Client: Which surface of the target does this minibinder cover? The target is a CipC-like antibiotic response protein from Aspergillaceae.

Target sequence: MPFGWGDAENAHQQVQEGQHEGHLSHDLIAGAAAFTGMKAWEDHQRKEGKEVSHSTAKQVIAGLAAAGVTRLVETKGLNAIDEHKAKKQAEENAQRLYEEHYERGQNAPHFNPNEHKPHPSFERNRFDEHPHHEGRPQGGQVDRW

Starting binder: SEEEIIRRFRRLLESLDELNMSDDNAEMVVKIFLEIFGADEGLKEILLSEFKRYIEERAARAQ

Predicted complex (target, then binder):
């Protein structure tokens, strides 16, 4: 089965649990990084309120996914993971998520934040450890390098 | 330490080189990443400065 949104949400949840860090595979890391990278891009792009081509969106999302792999390897101490393999998989996974949700799922000719809605899985998942409101501190949590 | 964070950041920049991104797209990735995962404005300024140096070093190597 090709990678999809269900796989991404599952991988994100498993990495967040943290109970099996020594057994996290490159597939799980790549899935979680793609999900988080997609979320990061969504938040930024919707705050900007600007349209963007699919090619630009996918390249930026792929870069964020690769960066996410590096962050997870560094912050979780995953020395046994083939980081290069995980990055390449994360890049592919992230592009598939965008294609599935926007290109195919909404028949979008480009990304338009006023017309195209985010994937509902983001509402079902947490992306930080602290509740907060405007001005939330980012320090001292898994969000810091 | 700040030095370790910069080293980790340079690893990230090397990952972006593998994607053959335009400089503009790479900058967008860096800015978004720092907003989500960076700590404060001071650290962001330091890391954005490192990004610009990295781009200049890469351009110099291509010559």
């Amino acid at each position: 089965m090709p990678f999809g949104w269900g796989d991404a949400e599952n991988a994100h949840q498993q990495v967040q649990e943290g109970q099996h860090e020594g057994h996290l595979s490159h597939d799980l890391i790549a899935g979680a990084a793609a999900f988080t990278g997609m979320k990061a891009w969504e938040d930024h792009q919707r705050k900007e309120g600007k349209e963007v081509s699919h090619s630009t969106a996918k390249q930026v999302i792929a870069g964020l996914a690769a960066a996410g792999v590096t962050r997870l390897v560094e912050t979780k101490g995953l020395n046994a993971i083939d980081e290069h393999k995980a990055k390449k998989q994360a890049e592919e996974n992230a592009q598939r998520l965008y294609e599935e949700h926007y290109e195919r799922g909404q028949n979008a000719p480009h990304f338009n934040p006023n017309e195209h809605k985010p994937h509902p899985s983001f509402e079902r998942n947490r992306f930080d450890e602290h509740p907060h409101h405007e001005g939330r501190p980012q320090g001292g949590q898994v969000d810091r390098w | 330490s700040e030095e370790e964070i910069i080293r980790r950041f340079r690893r990230l920049l090397e990952s972006l080189d593998e994607l053959n991104m335009s400089d503009d797209n790479a900058e967008m990735v860096v800015k978004i990443f720092l907003e989500i995962f960076g700590a404060d404005e001071g650290l962001k300024e330091i890391l954005l400065s490192e990004f610009k140096r990295y781009i200049e070093e890469r351009a110099a190597r291509a010559q």

Consultant: A mostly helical face, with a nonpolar patch at target Ala40, Val60, Gly63, Leu64 and Ala67, bordered by charged residues such as Arg71, Glu74, Lys87 and Glu91. The binder covers it with helix 1, helix 2 and the loop between them. Every structure and binding verdict here comes from computation, with no experimental measurement behind it.

Client: Each step is compared with the parent, the best design so far. What does F37N, in helix 2, do?

Consultant: Predicted binding is far stronger, and this variant becomes the parent. Binder Phe37 rests against target Arg71, whereas Asn37 only grazes target Pro131 and Arg144. The backbone of neighboring Ile36 gains a hydrogen bond to target His130, although binder Arg8 stops packing against target Trp145. A smaller, polar side chain may let this end of the helix settle against the target's loop.

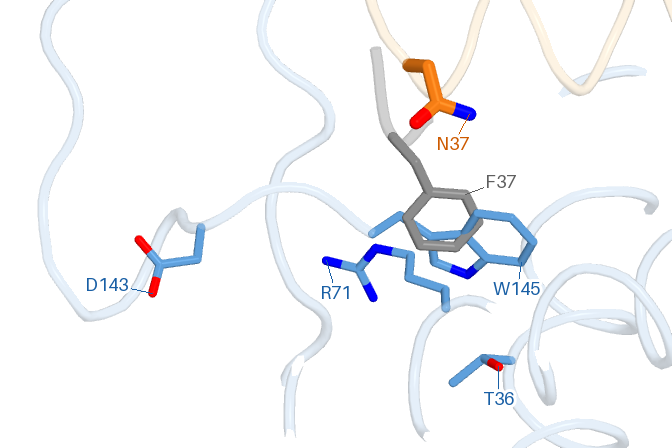
F37N, with the old side chain in gray, the new one in orange, and target Thr36, Arg71, Asp143 and Trp145 in blue. Dashes in these pictures mark polar contacts in a single prediction; a bond that most other predictions lack is treated as absent in the text.

Client: How about L16N in helix 1 together with I32Y in helix 2?

Consultant: The pair scores far below the parent and is dropped. Binder Leu16 lightly touches target Gly63, and Ile32 lies against target His44 and Leu64. The variant cannot be placed reliably, so its contacts are unknown. A polar amide facing the nonpolar patch or an oversized ring could each be responsible.

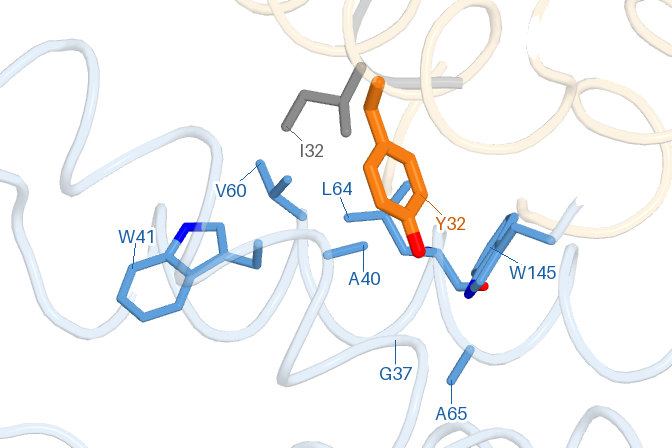
I32Y laid onto the parent's pose, with target Ala40, Trp41, Val60 and Leu64.

Client: And reversing a charge in helix 1, with E18K?

Consultant: Predicted binding is essentially unchanged, so the parent stays. Binder Glu18 has a backbone hydrogen bond with target Lys88, while Lys18 just brushes target His84. The bond from binder Ile36 to target His130 also disappears, suggesting that neither bond is decisive.

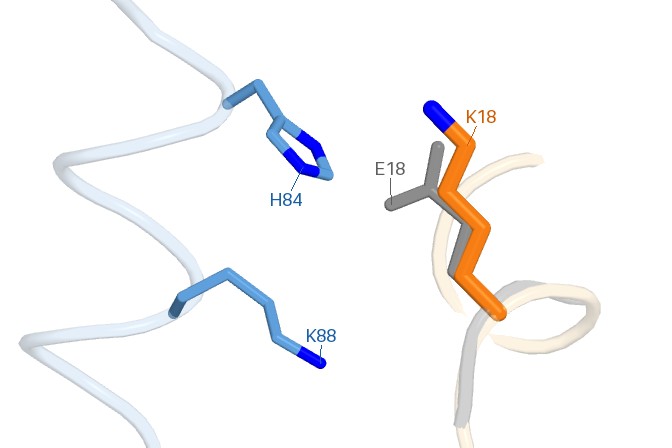
E18K beside target His84 and Lys88.

Client: What happens with I32T and F33V, neighbors in helix 2?

Consultant: They are predicted to destabilize the complex greatly, and neither is kept. Binder Thr32 retains the isoleucine's contacts with target His44 and Leu64 and adds Ala40. Binder Phe33 reaches target Ala67, but Val33 scarcely meets Leu64. Both substitutions remove nonpolar bulk, which plausibly weakens the cover over the patch, though their effects cannot be separated.

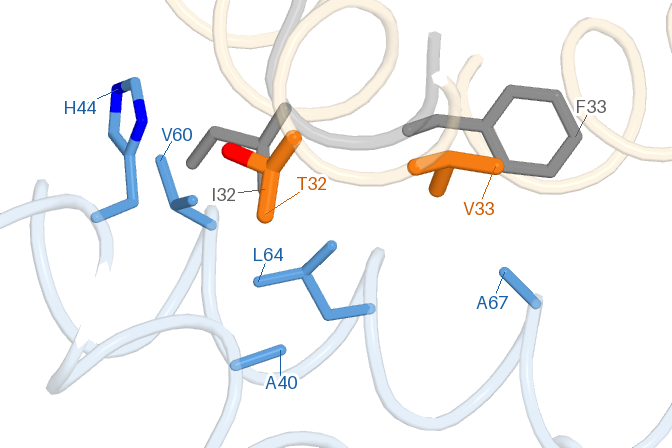
I32T and F33V with target Ala40, His44, Val60, Leu64 and Ala67.

Client: What about N20F, in the loop?

Consultant: This is expected to be a much weaker binder, so Asn20 stays. Its backbone hydrogen bond with target Gln59 gives way to a glancing contact from Phe20, and the pose shifts. Binder Arg8 and Arg11 lose salt bridges to target Glu74 and Glu83, respectively, while Leu12 and Ser15 gain contact with target Ala67. Asparagine adopts turn geometries that phenylalanine disfavors, so the loop's shape may be what suffers.

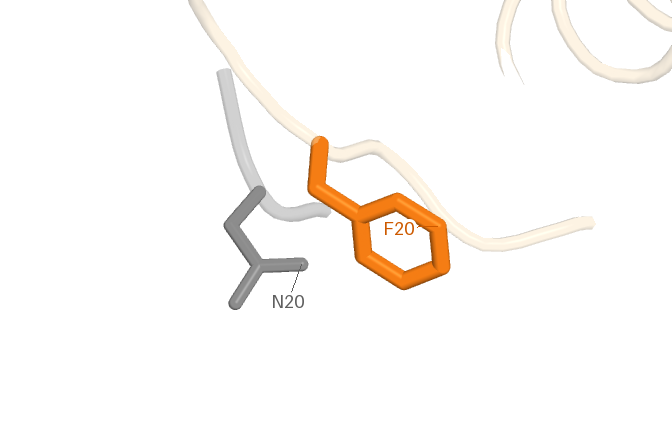
Close-up of the binder substitution N20F.

Client: How does L19M, in helix 1, fare?

Consultant: It is expected to enhance affinity and is carried forward. Binder Leu19 leans on target Glu91; Met19 keeps that contact and also reaches target Ala62 and Gly63. The longer, flexible side chain seems to fill the space over these small residues, outweighing the lost salt bridge between binder Arg8 and target Glu74.

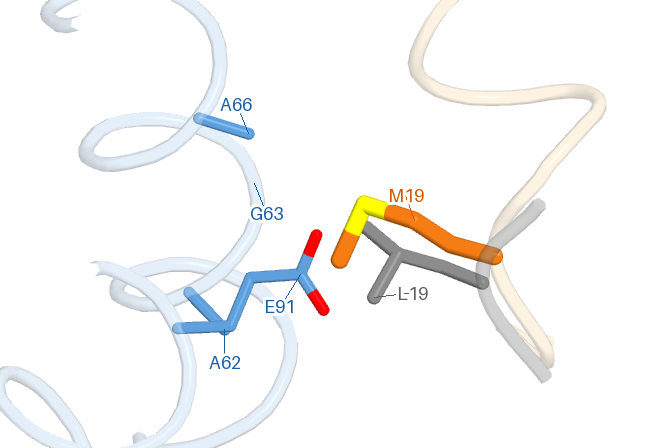
L19M with target Ala62, Gly63, Ala66 and Glu91.

Client: Next is I32E with N37Y, both in helix 2.

Consultant: Predicted binding is far weaker, and the parent stands. Binder Glu32 still meets target His44 and Leu64, but brings a charge beside the leucine. Where binder Asn37 only skims target Trp145, Tyr37 presses against Arg144 and Trp145 and hydrogen bonds to the latter's backbone. The pose shifts, and binder Phe33 leaves target Ala67. Partly burying a carboxylate, restoring a ring at position 37, or both may cost more than the new contacts return.

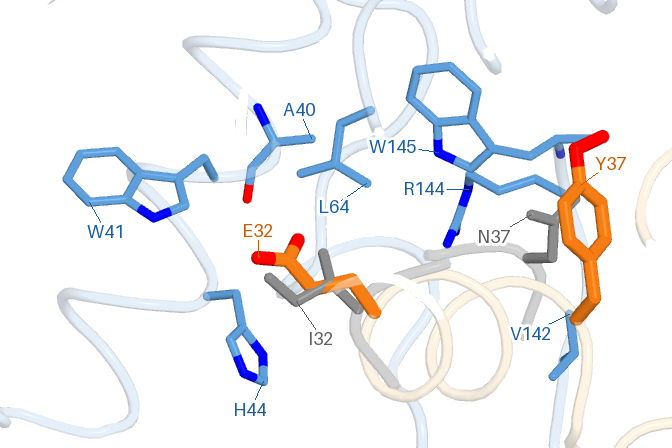
I32E and N37Y with target Trp41, His44, Leu64, Arg144 and Trp145.

Client: And if I32F accompanies F33V?

Consultant: That variant scores far below the parent and is set aside. Binder Phe32 adds target Trp41 and Val60 to the isoleucine's partners, while position 33 trades target Ala67 for Trp145. Elsewhere, binder Arg11 and Asn25 lose their packing against target Thr70 and Thr56, respectively. Both steps containing F33V fare badly, which casts suspicion on it, but each also alters Ile32.

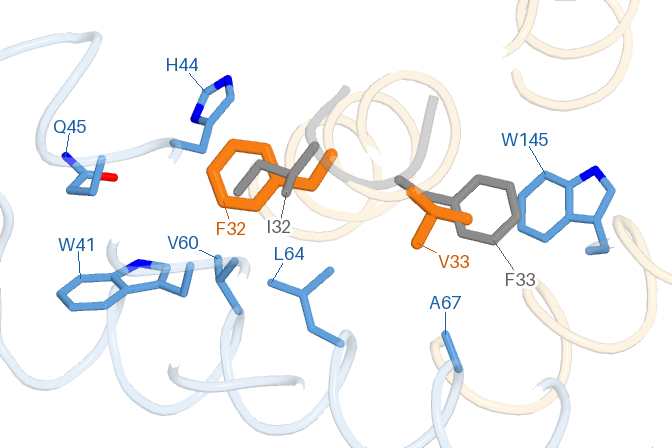
I32F and F33V with target Trp41, His44, Val60, Leu64, Ala67 and Trp145.

Client: What comes of R8L in helix 1 plus M28Q in helix 2?

Consultant: They score about level with the parent and are not adopted. Binder Arg8 hydrogen bonds to the backbone of target Trp145 but sits near the like charge of target Arg71; Leu8 instead nestles against target Thr70, Arg71 and Glu74. Binder Gln28 keeps the methionine's contact with target Val60, loses Thr56 and hydrogen bonds to His44. The gains and losses may simply cancel.

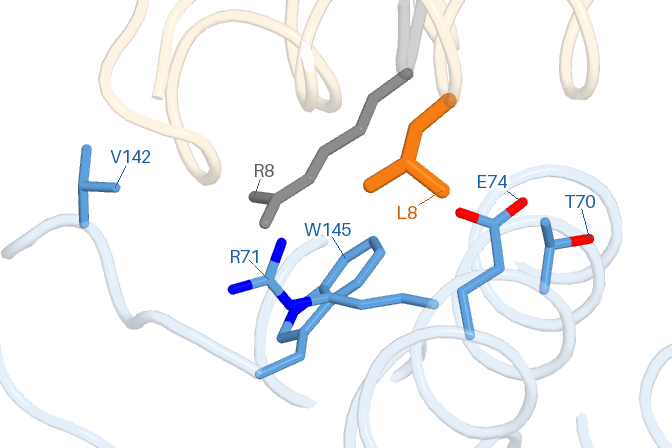
R8L with target Thr70, Arg71, Glu74 and Trp145.

Client: How about R8M with I32V?

Consultant: Together they are expected to reduce affinity, so the parent remains. Binder Met8 takes the same target partners as Leu8 does. Val32 holds target His44 and Leu64 and adds Ala40, but binder Glu35 loses its salt bridge to target Lys47, and Asn20 its backbone bond with target Gln59. Since the previous step tolerates losing Arg8, the shorter valine is the likelier cause, though that is an inference.

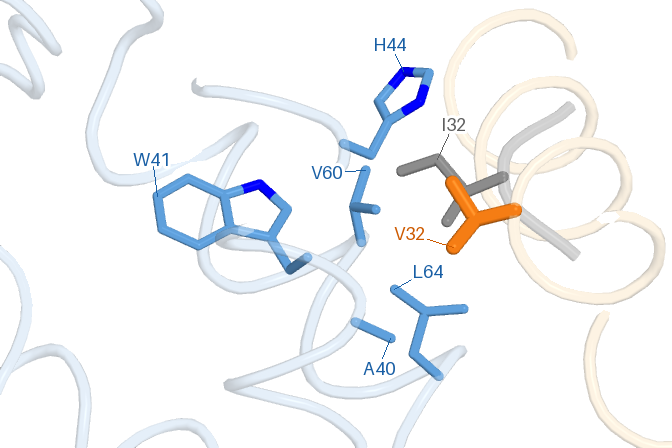
I32V with target Ala40, Trp41, His44, Val60 and Leu64.

Client: What does R7L, in helix 1, do?

Consultant: Expected affinity hardly moves, and Arg7 is retained. Its salt bridge to target Glu74 goes, and Leu7 finds no lasting contact. Binder Arg8 picks up a bridge to the same glutamate, so the neighboring arginines can probably stand in for each other.

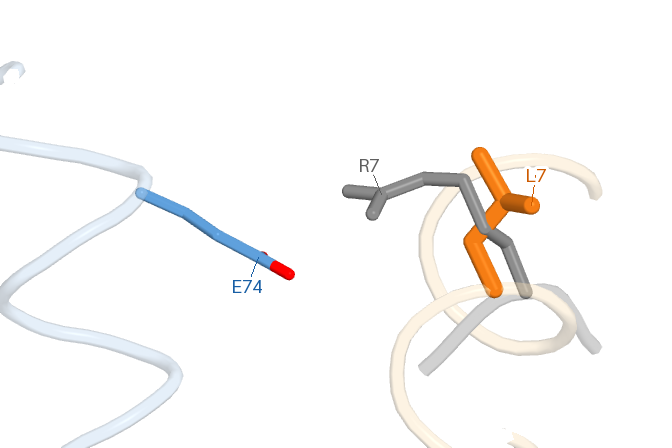
R7L beside target Glu74.

Client: And S15D in helix 1 with L34M in helix 2?

Consultant: The pair is predicted to stabilize the complex, and both enter the parent. Binder Ser15 hydrogen bonds to target Lys87; Asp15 makes a salt bridge with it and also touches target Ala66. Position 34 has no steady target contact with either side chain. Binder Ile32 gains target Trp41 and Arg8 regains target Glu74, while some contacts with target Gln59 and Gly63 go. The new charge pair is the readiest explanation, but an indirect contribution from Met34 cannot be excluded.

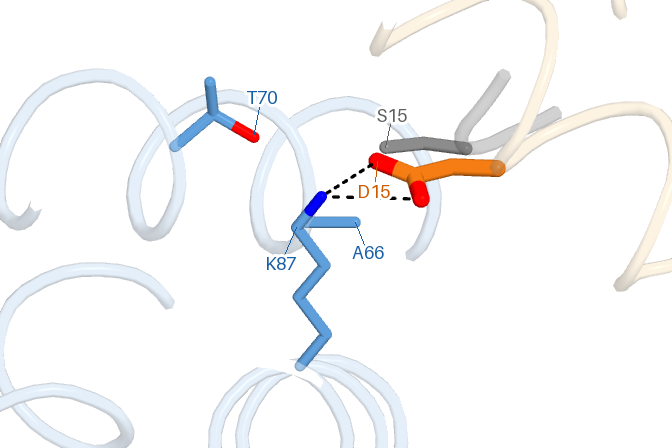
S15D with target Ala66, Thr70 and Lys87.

Client: Returning to position 19, what about M19Q?

Consultant: It is expected to reduce affinity sharply, so Met19 stays. Binder Gln19 makes a hydrogen bond to target Glu91 and a backbone one with target Gln59, but gives up the methionine's packing against Ala62, Gly63 and Glu91. The two side chains are similar in length, so with leucine also behind methionine, this site appears to reward both reach and nonpolar character.

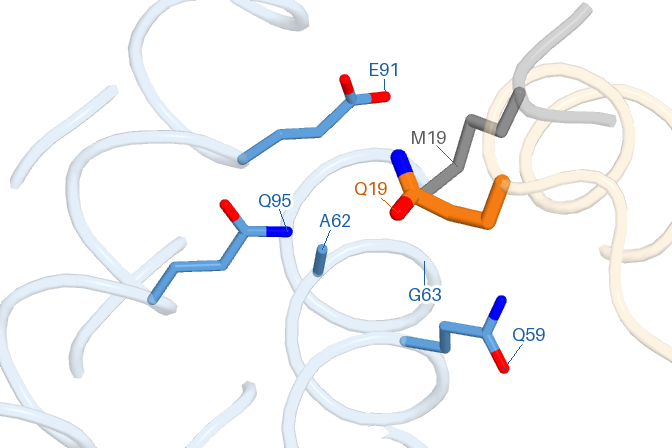
M19Q with target Gln59, Ala62, Gly63 and Glu91.

Client: How do L12F in helix 1 and N25D in helix 2 fare together?

Consultant: They score below the parent and are left out. Binder Leu12 has only faint contact with target Gly63 and Ala67, while Phe12 sits more firmly on Ala67. Binder Asn25 lies against target Thr56 and Val60 and hydrogen bonds to Gln59; Asp25 keeps only Thr56, now with a hydrogen bond. The cost could come from those lost contacts, the added charge or the ring's bulk.

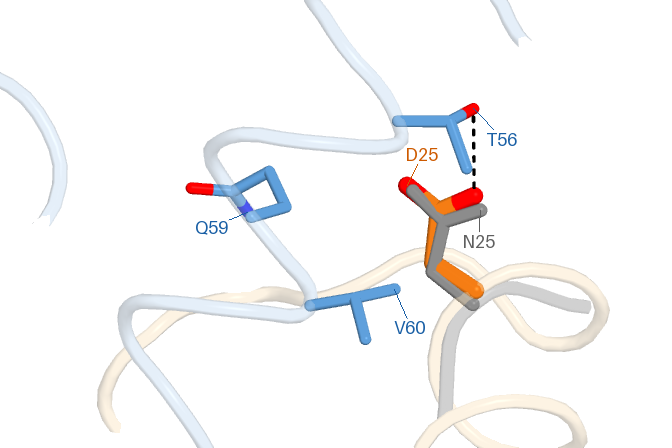
N25D with target Thr56, Gln59 and Val60.

Client: What about S22P, in the loop?

Consultant: Predicted binding is about the same, and the parent keeps Ser22. Proline turns the serine's slight touch on target Gln59 into closer packing, while binder Asn25 loses target Val60. The loop seems to accept a more rigid residue here without profiting from it.

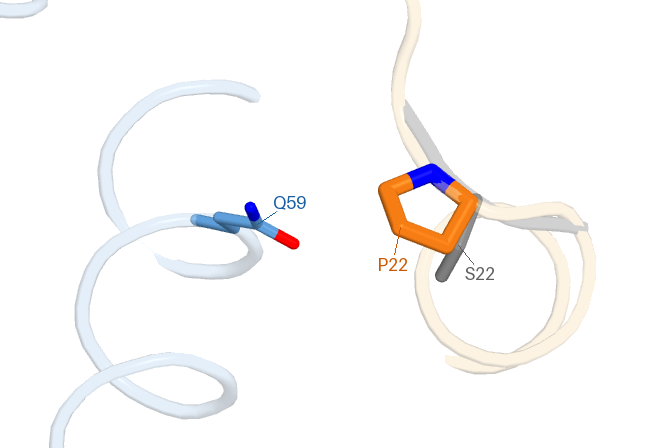
S22P beside target Gln59.

Client: And N25H, in helix 2?

Consultant: It scores on a par with the parent, which is retained. Binder His25 hydrogen bonds to target Thr56 instead of Gln59 and lies against both, giving up Val60. The asparagine's exact contacts therefore look replaceable, at least by another largely neutral polar residue.

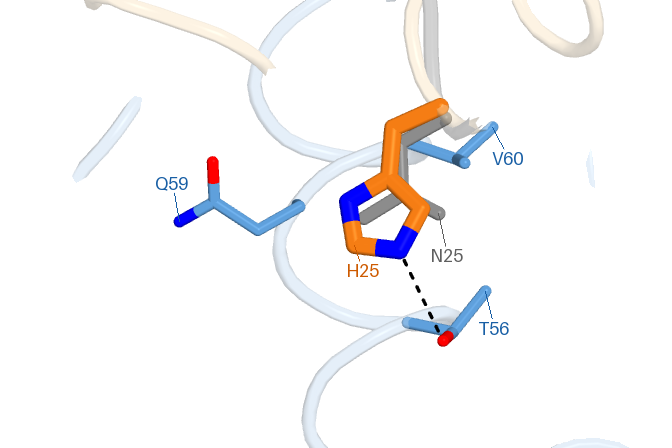
N25H with target Thr56, Gln59 and Val60.

Client: Which design is best overall?

Consultant: The one carrying F37N, L19M, S15D and L34M. It scores far above the start, and its interface is predicted with confidence.

Final binder: SEEEIIRRFRRLLEDLDEMNMSDDNAEMVVKIFMEINGADEGLKEILLSEFKRYIEERAARAQ

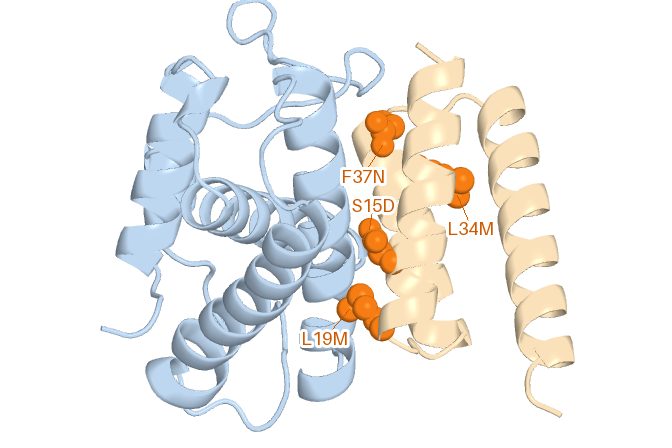
The whole final complex, with the target in pale blue, the binder in pale orange and the side chains that differ from the start as orange spheres.

Client: So what does this target want from a binder?

Consultant: The predictions favor a nonpolar center with complementary charges around it. In the center, binder Met19 supplies a long, flexible side chain over target Ala62 and Gly63, while binder Met28, Val29 and Ile32 cover the area around target Val60 and Leu64. Keeping Ile32 and Phe33 is favored, since every variant altering them scores lower, although neither is changed alone.

At the rim, the predictions favor helix 1 arginines facing target Glu74 and Glu83, and probably an acidic residue at binder position 15 facing target Lys87. Binder position 37 does best with a small polar side chain, and position 25 accepts asparagine or histidine. Positions 7, 18 and 22 tolerate the substitutions tried.

They argue against aromatic rings at binder positions 20 and 37, a polar side chain at 19, and probably polarity or a change of size at 32. Extra contacts alone do not ensure stronger predicted binding, especially when they displace nonpolar packing or shift the pose.